Designing a nanobody against a DUF721 protein

The target is a DUF721 domain-containing protein from Saprospirales, possibly a single domain of it: MRQTNDQTLKEALYAFLNTNEKVKNKLFLAKINDFWQSKMGASITRYTTNVELKKHTLYFTITSAPLRHELSFSKEKIKEMMNEMLGESFVEEVVIR

The starting binder is a nanobody, numbered sequentially rather than by an antibody scheme: EVQLVESGGGVVQPGGSLRLSCVASRIIVGNRIMAWYRQTPGNQRDWLATILRDGLTNYADSVKGRFTVSRDNAKNTVYLQMNSLRPEDTALYYCRDDIYDYWGQGTLVTVSS

The predicted pose of the binder on its target:
Amino acid sequence: MRQTNDQTLKEALYAFLNTNEKVKNKLFLAKINDFWQSKMGASITRYTTNVELKKHTLYFTITSAPLRHELSFSKEKIKEMMNEMLGESFVEEVVIR
Amino acid sequence: EVQLVESGGGVVQPGGSLRLSCVASRIIVGNRIMAWYRQTPGNQRDWLATILRDGLTNYADSVKGRFTVSRDNAKNTVYLQMNSLRPEDTALYYCRDDIYDYWGQGTLVTVSS
Repeated sequence: MRQTNDQTLKEALYAFLNTNEKVKNKLFLAKINDFWQSKMGASITRYTTNVELKKHTLYFTITSAPLRHELSFSKEKIKEMMNEMLGESFVEEVVIR
Repeated sequence: EVQLVESGGGVVQPGGSLRLSCVASRIIVGNRIMAWYRQTPGNQRDWLATILRDGLTNYADSVKGRFTVSRDNAKNTVYLQMNSLRPEDTALYYCRDDIYDYWGQGTLVTVSS
């Protein structure tokens, strides 16, 4: 009984952590997308075809090579703006690709 | 702190031209993505034009061919040359540092007979 409860609790804990992390990432990605579309200039957002959040790394896919280069100088500022909006230091790295 | 000050607005007849200026302090416009927007009463601000650090420019379809964004780094100033103005171009025009989200106070352009 105690060994069965320990295994079931361990499985429930793993499922909770996986579900909680997956839910949190979806929520944060939705907030990031809304912020990007509403706060960045239209010339930036019209060339942004994909935004992904993998663990603590935020990826922006930018179809304009000159814009990609230009945004690479602002990666730290983008990270700071996103974390301020999220209310925690969740994003650790920004990748402009 | 950071200030963006637009000027050059006024009253002009349809088909006329105006040049707007945006003088910046506490930032270097040549190191920023600078943009022009306009707003009519009751509406959101509409993006018009952007100038990148390397001088590459982009325009909204509604103004392409009529408006030109440029800058003079020595004067730390961004310009919007507006040609072939139409009554629908009547608006309050704003300069913005797009990434850092600094806005000017705006300059009014009125296009009417």

Every structure and binding effect described here is predicted by computation, and none is measured.

What does D98S do to the starting design? The binder's D98, in CDR3, only grazes the target's K39, G41 and I44. The variant ranks lower, so the starting design remains the running best. With serine, the complex cannot be modelled with confidence. The aspartate may matter more than its faint contacts suggest, though they do not show why.

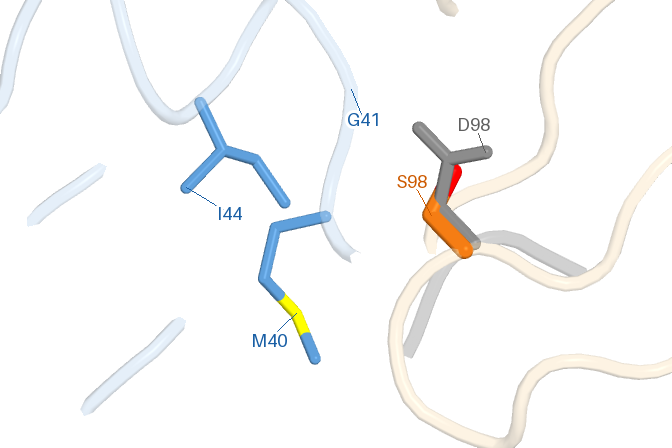
The binder's D98S edit near target M40, G41 and I44, with the old side chain gray, the new one orange and target residues blue. These views use one predicted model apiece and draw its polar contacts as dashes; a bond that most other predictions lack is treated as absent in the text.

Can Y100D, also in CDR3, put a charge to use? The binder's tyrosine lies against the target's K77. Computed binding goes down, and the edit is dropped. No reliable pose emerges. Aspartate could in principle pair with a lysine, but lysine also has a long hydrocarbon stem, and covering that stem may be the more useful job here.

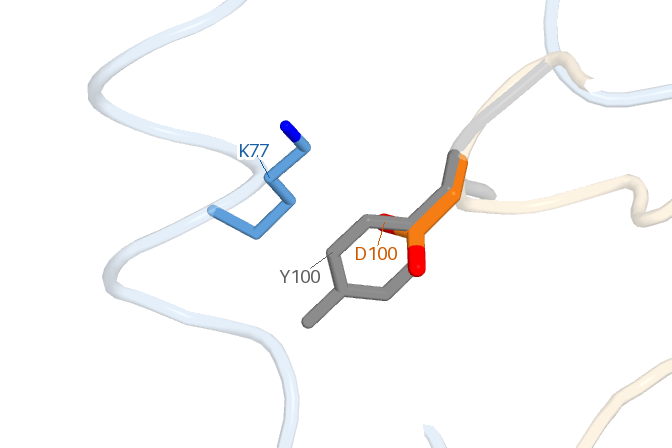
Y100D in the binder, shown with target K77.

How does the binder respond to L52G in CDR2? Its leucine rests on P66, L67 and E70 of a target helix. This variant is predicted to bind worse and is set aside. Its placement on the target is uncertain. Glycine has no side chain, so it probably leaves a largely nonpolar patch uncovered, and it may loosen the loop too.

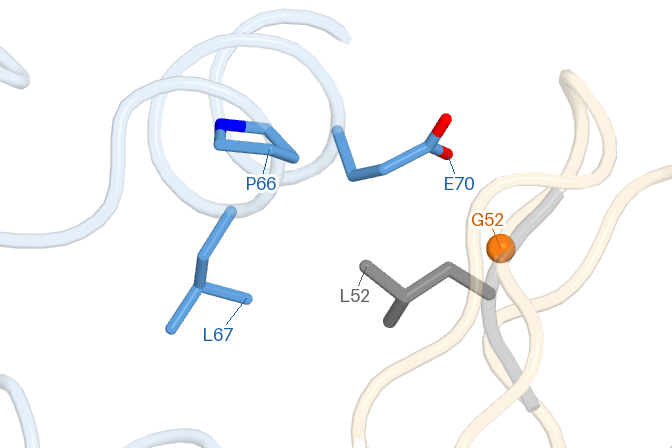
L52G in the binder, shown with target P66, L67 and E70.

Does a change of shape alone, I99L, make a difference? The isoleucine, in the binder's CDR3, touches the target's I44. The variant ranks higher and becomes the running best. Leucine keeps that contact and also reaches the target's L71. Elsewhere, the binder's I33 picks up I44, while its L52 slips off L67. Leucine branches farther from the backbone than isoleucine does, which may suit this hydrophobic space between target helices.

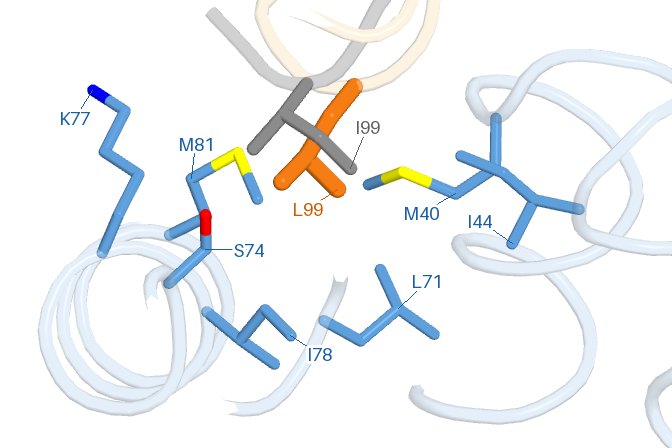
I99L in the binder, among target residues including I44, L71 and I78.

What happens when N58D adds a negative charge to CDR2? The binder's asparagine forms a hydrogen bond with the target's Y47. Computed binding goes up sharply, and the edit joins I99L in the running best. Aspartate preserves the hydrogen bond and adds a salt bridge to the target's R46, although the binder's L99 loses touch with L71. The two side chains are nearly the same size, so the charge is the likely source of the gain.

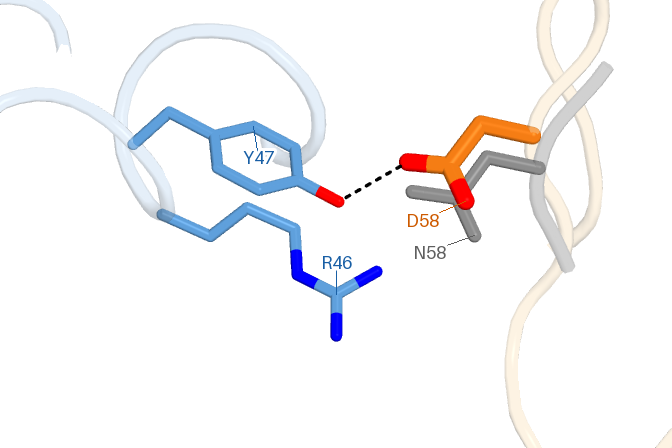
N58D in the binder, shown with target R46 and Y47.

How does D58F/L99I fare, pairing an aromatic ring with a return to isoleucine? The binder's D58 engages the target's R46 and Y47, and its L99 now sits against M40. The pair ranks far lower, and neither edit is kept. Phenylalanine leans on Y47 without either polar bond, and isoleucine only skims the surrounding target residues. The binder also loses the contacts of I33 with I44 and D98 with G41, along with R53's backbone hydrogen bond to E70. Both edits undo earlier gains, but this variant cannot divide the cost between them.

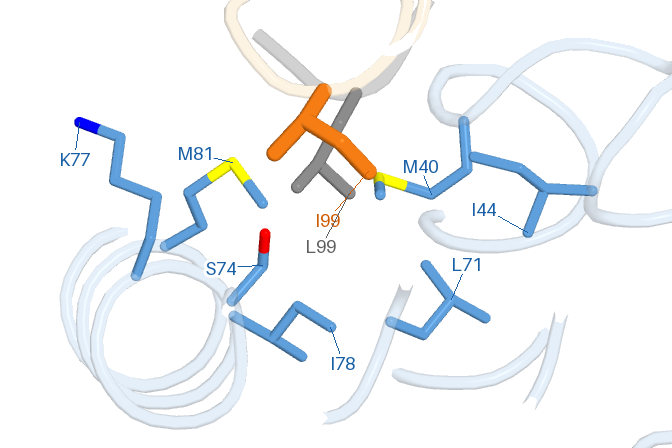
The binder's L99I edit, among target residues including M40, I44 and L71.

What about reversing a charge with D98R? In the running best, the binder's D98 nestles against the target's G41, shares a backbone-to-backbone hydrogen bond with it, and hydrogen-bonds to S43. The edit is predicted to weaken binding greatly and is discarded. There is no dependable pose to inspect. Arginine is long and its side chain donates hydrogen bonds, so it probably cannot replace a compact acceptor where a target loop meets a helix.

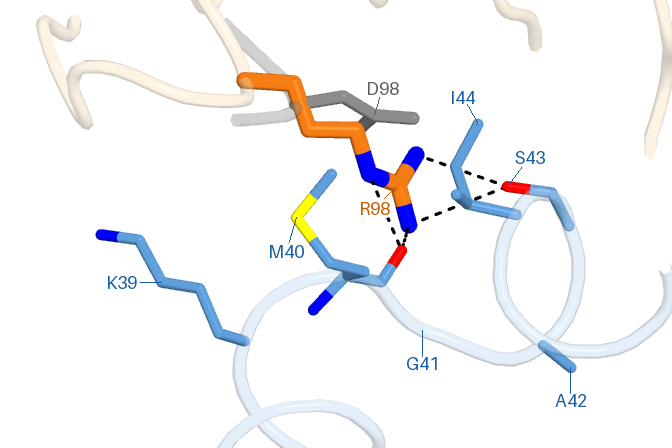
D98R in the binder, beside the target stretch from K39 to I44.

Is there a place for large rings, as in D58W/D98W? The binder's D58 has its bonds to the target's R46 and Y47, and its D98 has those to G41 and S43. The variant is predicted to bind much worse, leaving the running best unchanged. The model gives no trustworthy arrangement of the two proteins. Lost polar bonds and added bulk are both plausible causes, and neither tryptophan can be judged separately.

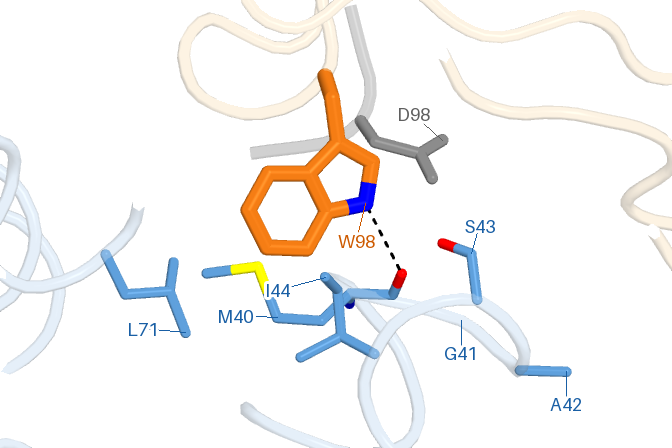
The binder's D98W edit, shown with target M40 through I44 and L71.

Would a small polar residue serve, with D58S? The aspartate being replaced links the binder to the target's R46 and Y47. Computed binding falls steeply, so aspartate stays. Serine barely reaches Y47 and forms no salt bridge. Polarity alone seems insufficient at a position that calls for both reach and negative charge.

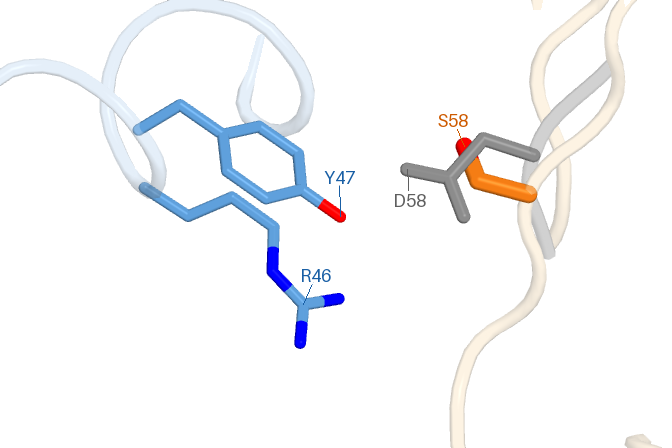
D58S in the binder, shown with target R46 and Y47.

What follows from D54H/Y100N? The binder's D54, in CDR2, sits at the fringe of the target's like-charged E70, while its Y100 rests on K77. This combination ranks much lower and is not carried forward. Histidine only brushes the target's H69, E70 and F73, and asparagine scarcely meets K77. Lost packing at position 100 would agree with the Y100D result, but the histidine could contribute as well.

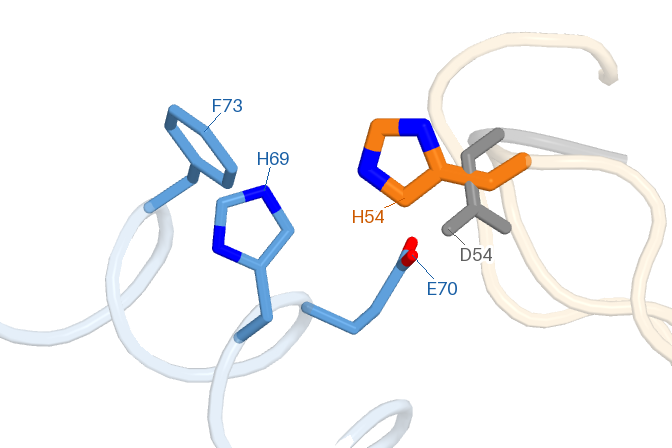
The binder's D54H edit, shown with target H69, E70 and F73.

What does D58F do by itself, with the binder's L99 left in place? Again the edit replaces the partner of the target's R46 and Y47. It is predicted to weaken binding substantially and is rejected. The ring lies against Y47, but both polar bonds disappear, as does the backbone hydrogen bond from the binder's R53 to the target's E70. This edit is thus enough for a large loss without L99I, and aromatic packing appears to be a poor substitute for the carboxylate.

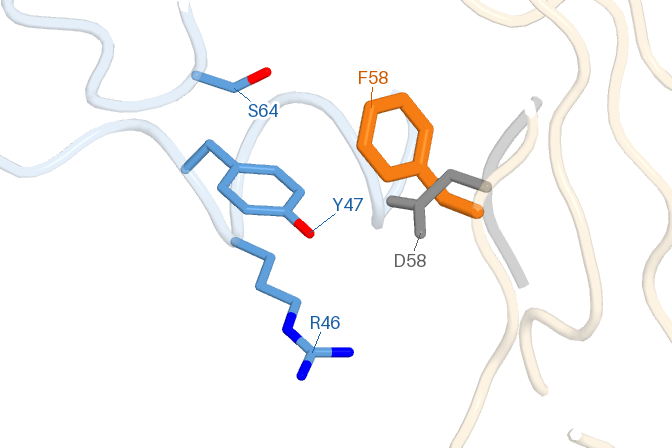
D58F in the binder, shown with target R46, Y47 and S64.

How does I33R play out in CDR1? The binder's isoleucine contacts the target's I44 and E70, one nonpolar and one acidic. The variant ranks far below the running best and goes no further. Its pose is too uncertain to read. Although E70 offers an opposite charge, arginine would probably have to fit a long, charged side chain into mostly hydrophobic surroundings.

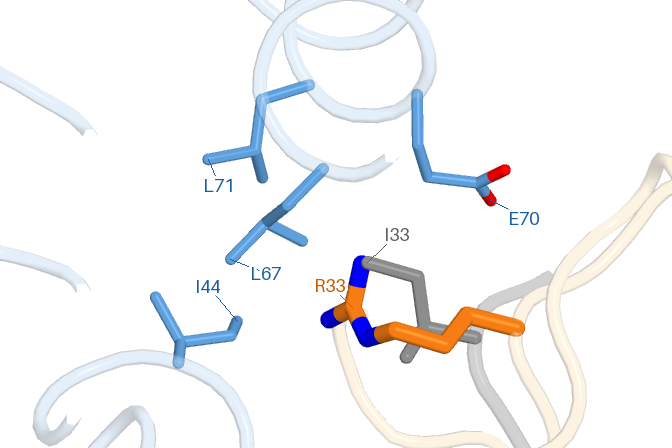
I33R in the binder, shown with target I44, L67, E70 and L71.

Could D98L take advantage of the target's nearby I44? The binder's aspartate currently holds on to G41 and S43. Computed binding drops a long way, and D98 is retained. Leucine does pack against I44, but the hydrogen bonds to G41 and S43 vanish. The binder's Y59 gains a backbone hydrogen bond to R46, while its I33 leaves I44 and its R53 leaves F73. With small, large, positive and nonpolar replacements all ranking lower, the position seems to need aspartate's particular size and hydrogen bonding.

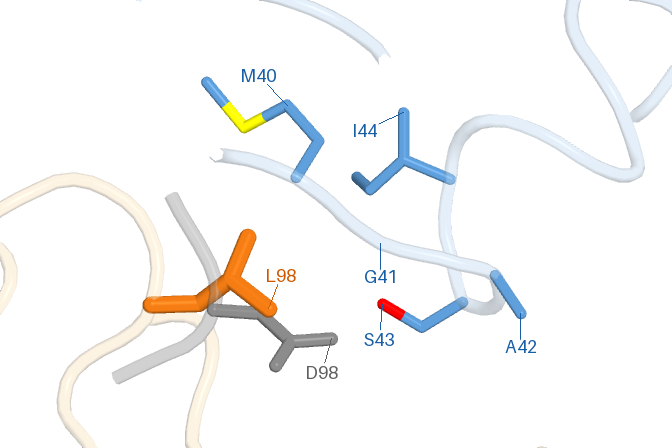
D98L in the binder, beside the target stretch from M40 to I44.

Does V29D matter, given that this valine in the binder's CDR1 has no consistent contact with the target? The variant is predicted to bind better and takes over as the running best. Aspartate hydrogen-bonds to the target's S74, and the binder's R32 now lies against E70 and F73, forming a salt bridge with E70. In exchange, the binder gives up I33's contact with E70, W47's with S43, and R53's backbone hydrogen bond to E70. The new bond may steady CDR1 against the helix, so the benefit could come partly through R32.

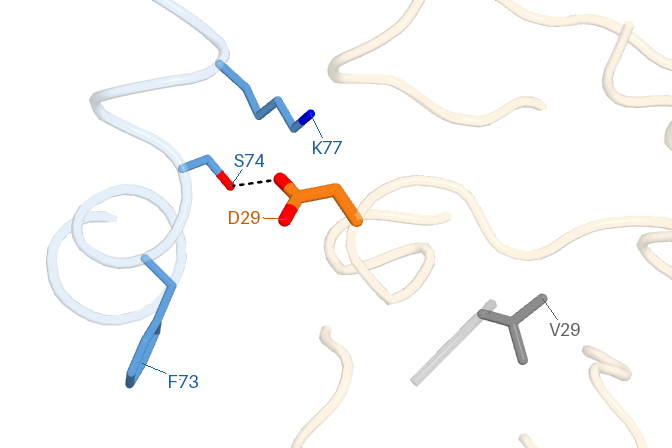
V29D near target F73, S74 and K77, with the old binder laid onto the new pose.

What is the effect of D101P in CDR3? The binder's aspartate touches the target's K39 and forms a salt bridge with it. The variant ranks about level with the running best, which stays as it is. Proline still touches K39 but cannot pair with its charge, and the binder's L52 and Y100 lose contact with L67 and M81, respectively. This salt bridge appears dispensable, perhaps because water competes for it or because a stiffer loop offsets its loss.

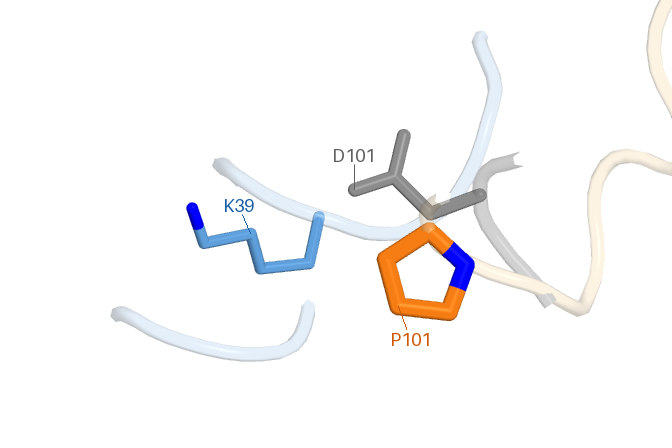
D101P in the binder, shown with target K39.

Where does L56T/Y100L leave the design? The binder's L56, in CDR2, lies on the target's P66, and its Y100 rests on K77 and M81. Together the edits are predicted to strengthen binding, and both are kept. Threonine maintains the P66 contact, while leucine stays on K77 without reaching M81. No new contact at either position explains the gain, and neither edit can be credited alone. Still, leucine can cover a lysine's stem better than aspartate or asparagine, which fits the earlier results at position 100.

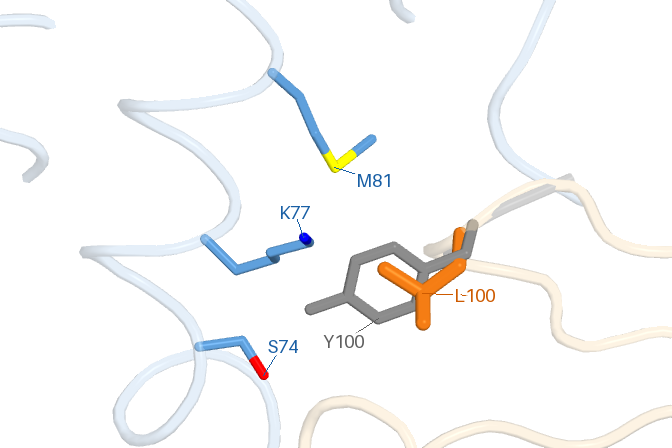
The binder's Y100L edit, shown with target S74, K77 and M81.

That variant is the best overall. It carries V29D/L56T/N58D/I99L/Y100L, ranks far higher than the start, and has a confidently predicted interface.

Its sequence is: EVQLVESGGGVVQPGGSLRLSCVASRIIDGNRIMAWYRQTPGNQRDWLATILRDGTTDYADSVKGRFTVSRDNAKNTVYLQMNSLRPEDTALYYCRDDLLDYWGQGTLVTVSS

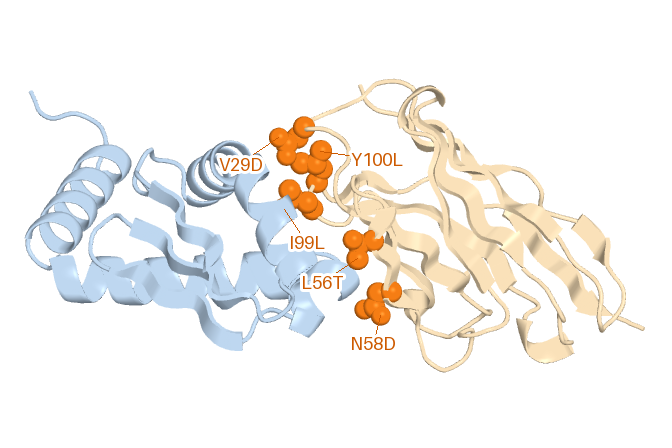
The whole final complex, with the target pale blue, the binder pale orange and side chains that differ from the start as orange spheres.

The predictions favor a binder with a hydrophobic center. In the final model, the binder's I33 covers the target's I44, L67 and L71, its L52 covers P66, L67 and E70, and its L99 meets I44 and I78. Leucine is preferred to isoleucine at 99, and a side chain with nonpolar bulk seems to suit position 100, against the target's K77.

Around that center, the predictions favor well-placed aspartates. The binder's D98 bonds to the target's G41 and S43, and its D29 bonds to S74 while the nearby R32 pairs with E70. Its D58 bonds to Y47 and is strongly preferred, although its salt bridge to R46 is absent from the final model, leaving that explanation tentative. The binder's Y37, W47, T50 and R96 also contact the target between K39 and R46, but were never varied.

The changes to avoid, by these predictions, are replacing the aspartate at binder position 58 or 98, stripping the side chain from 52, putting arginine at 33, and placing a short polar residue at 100.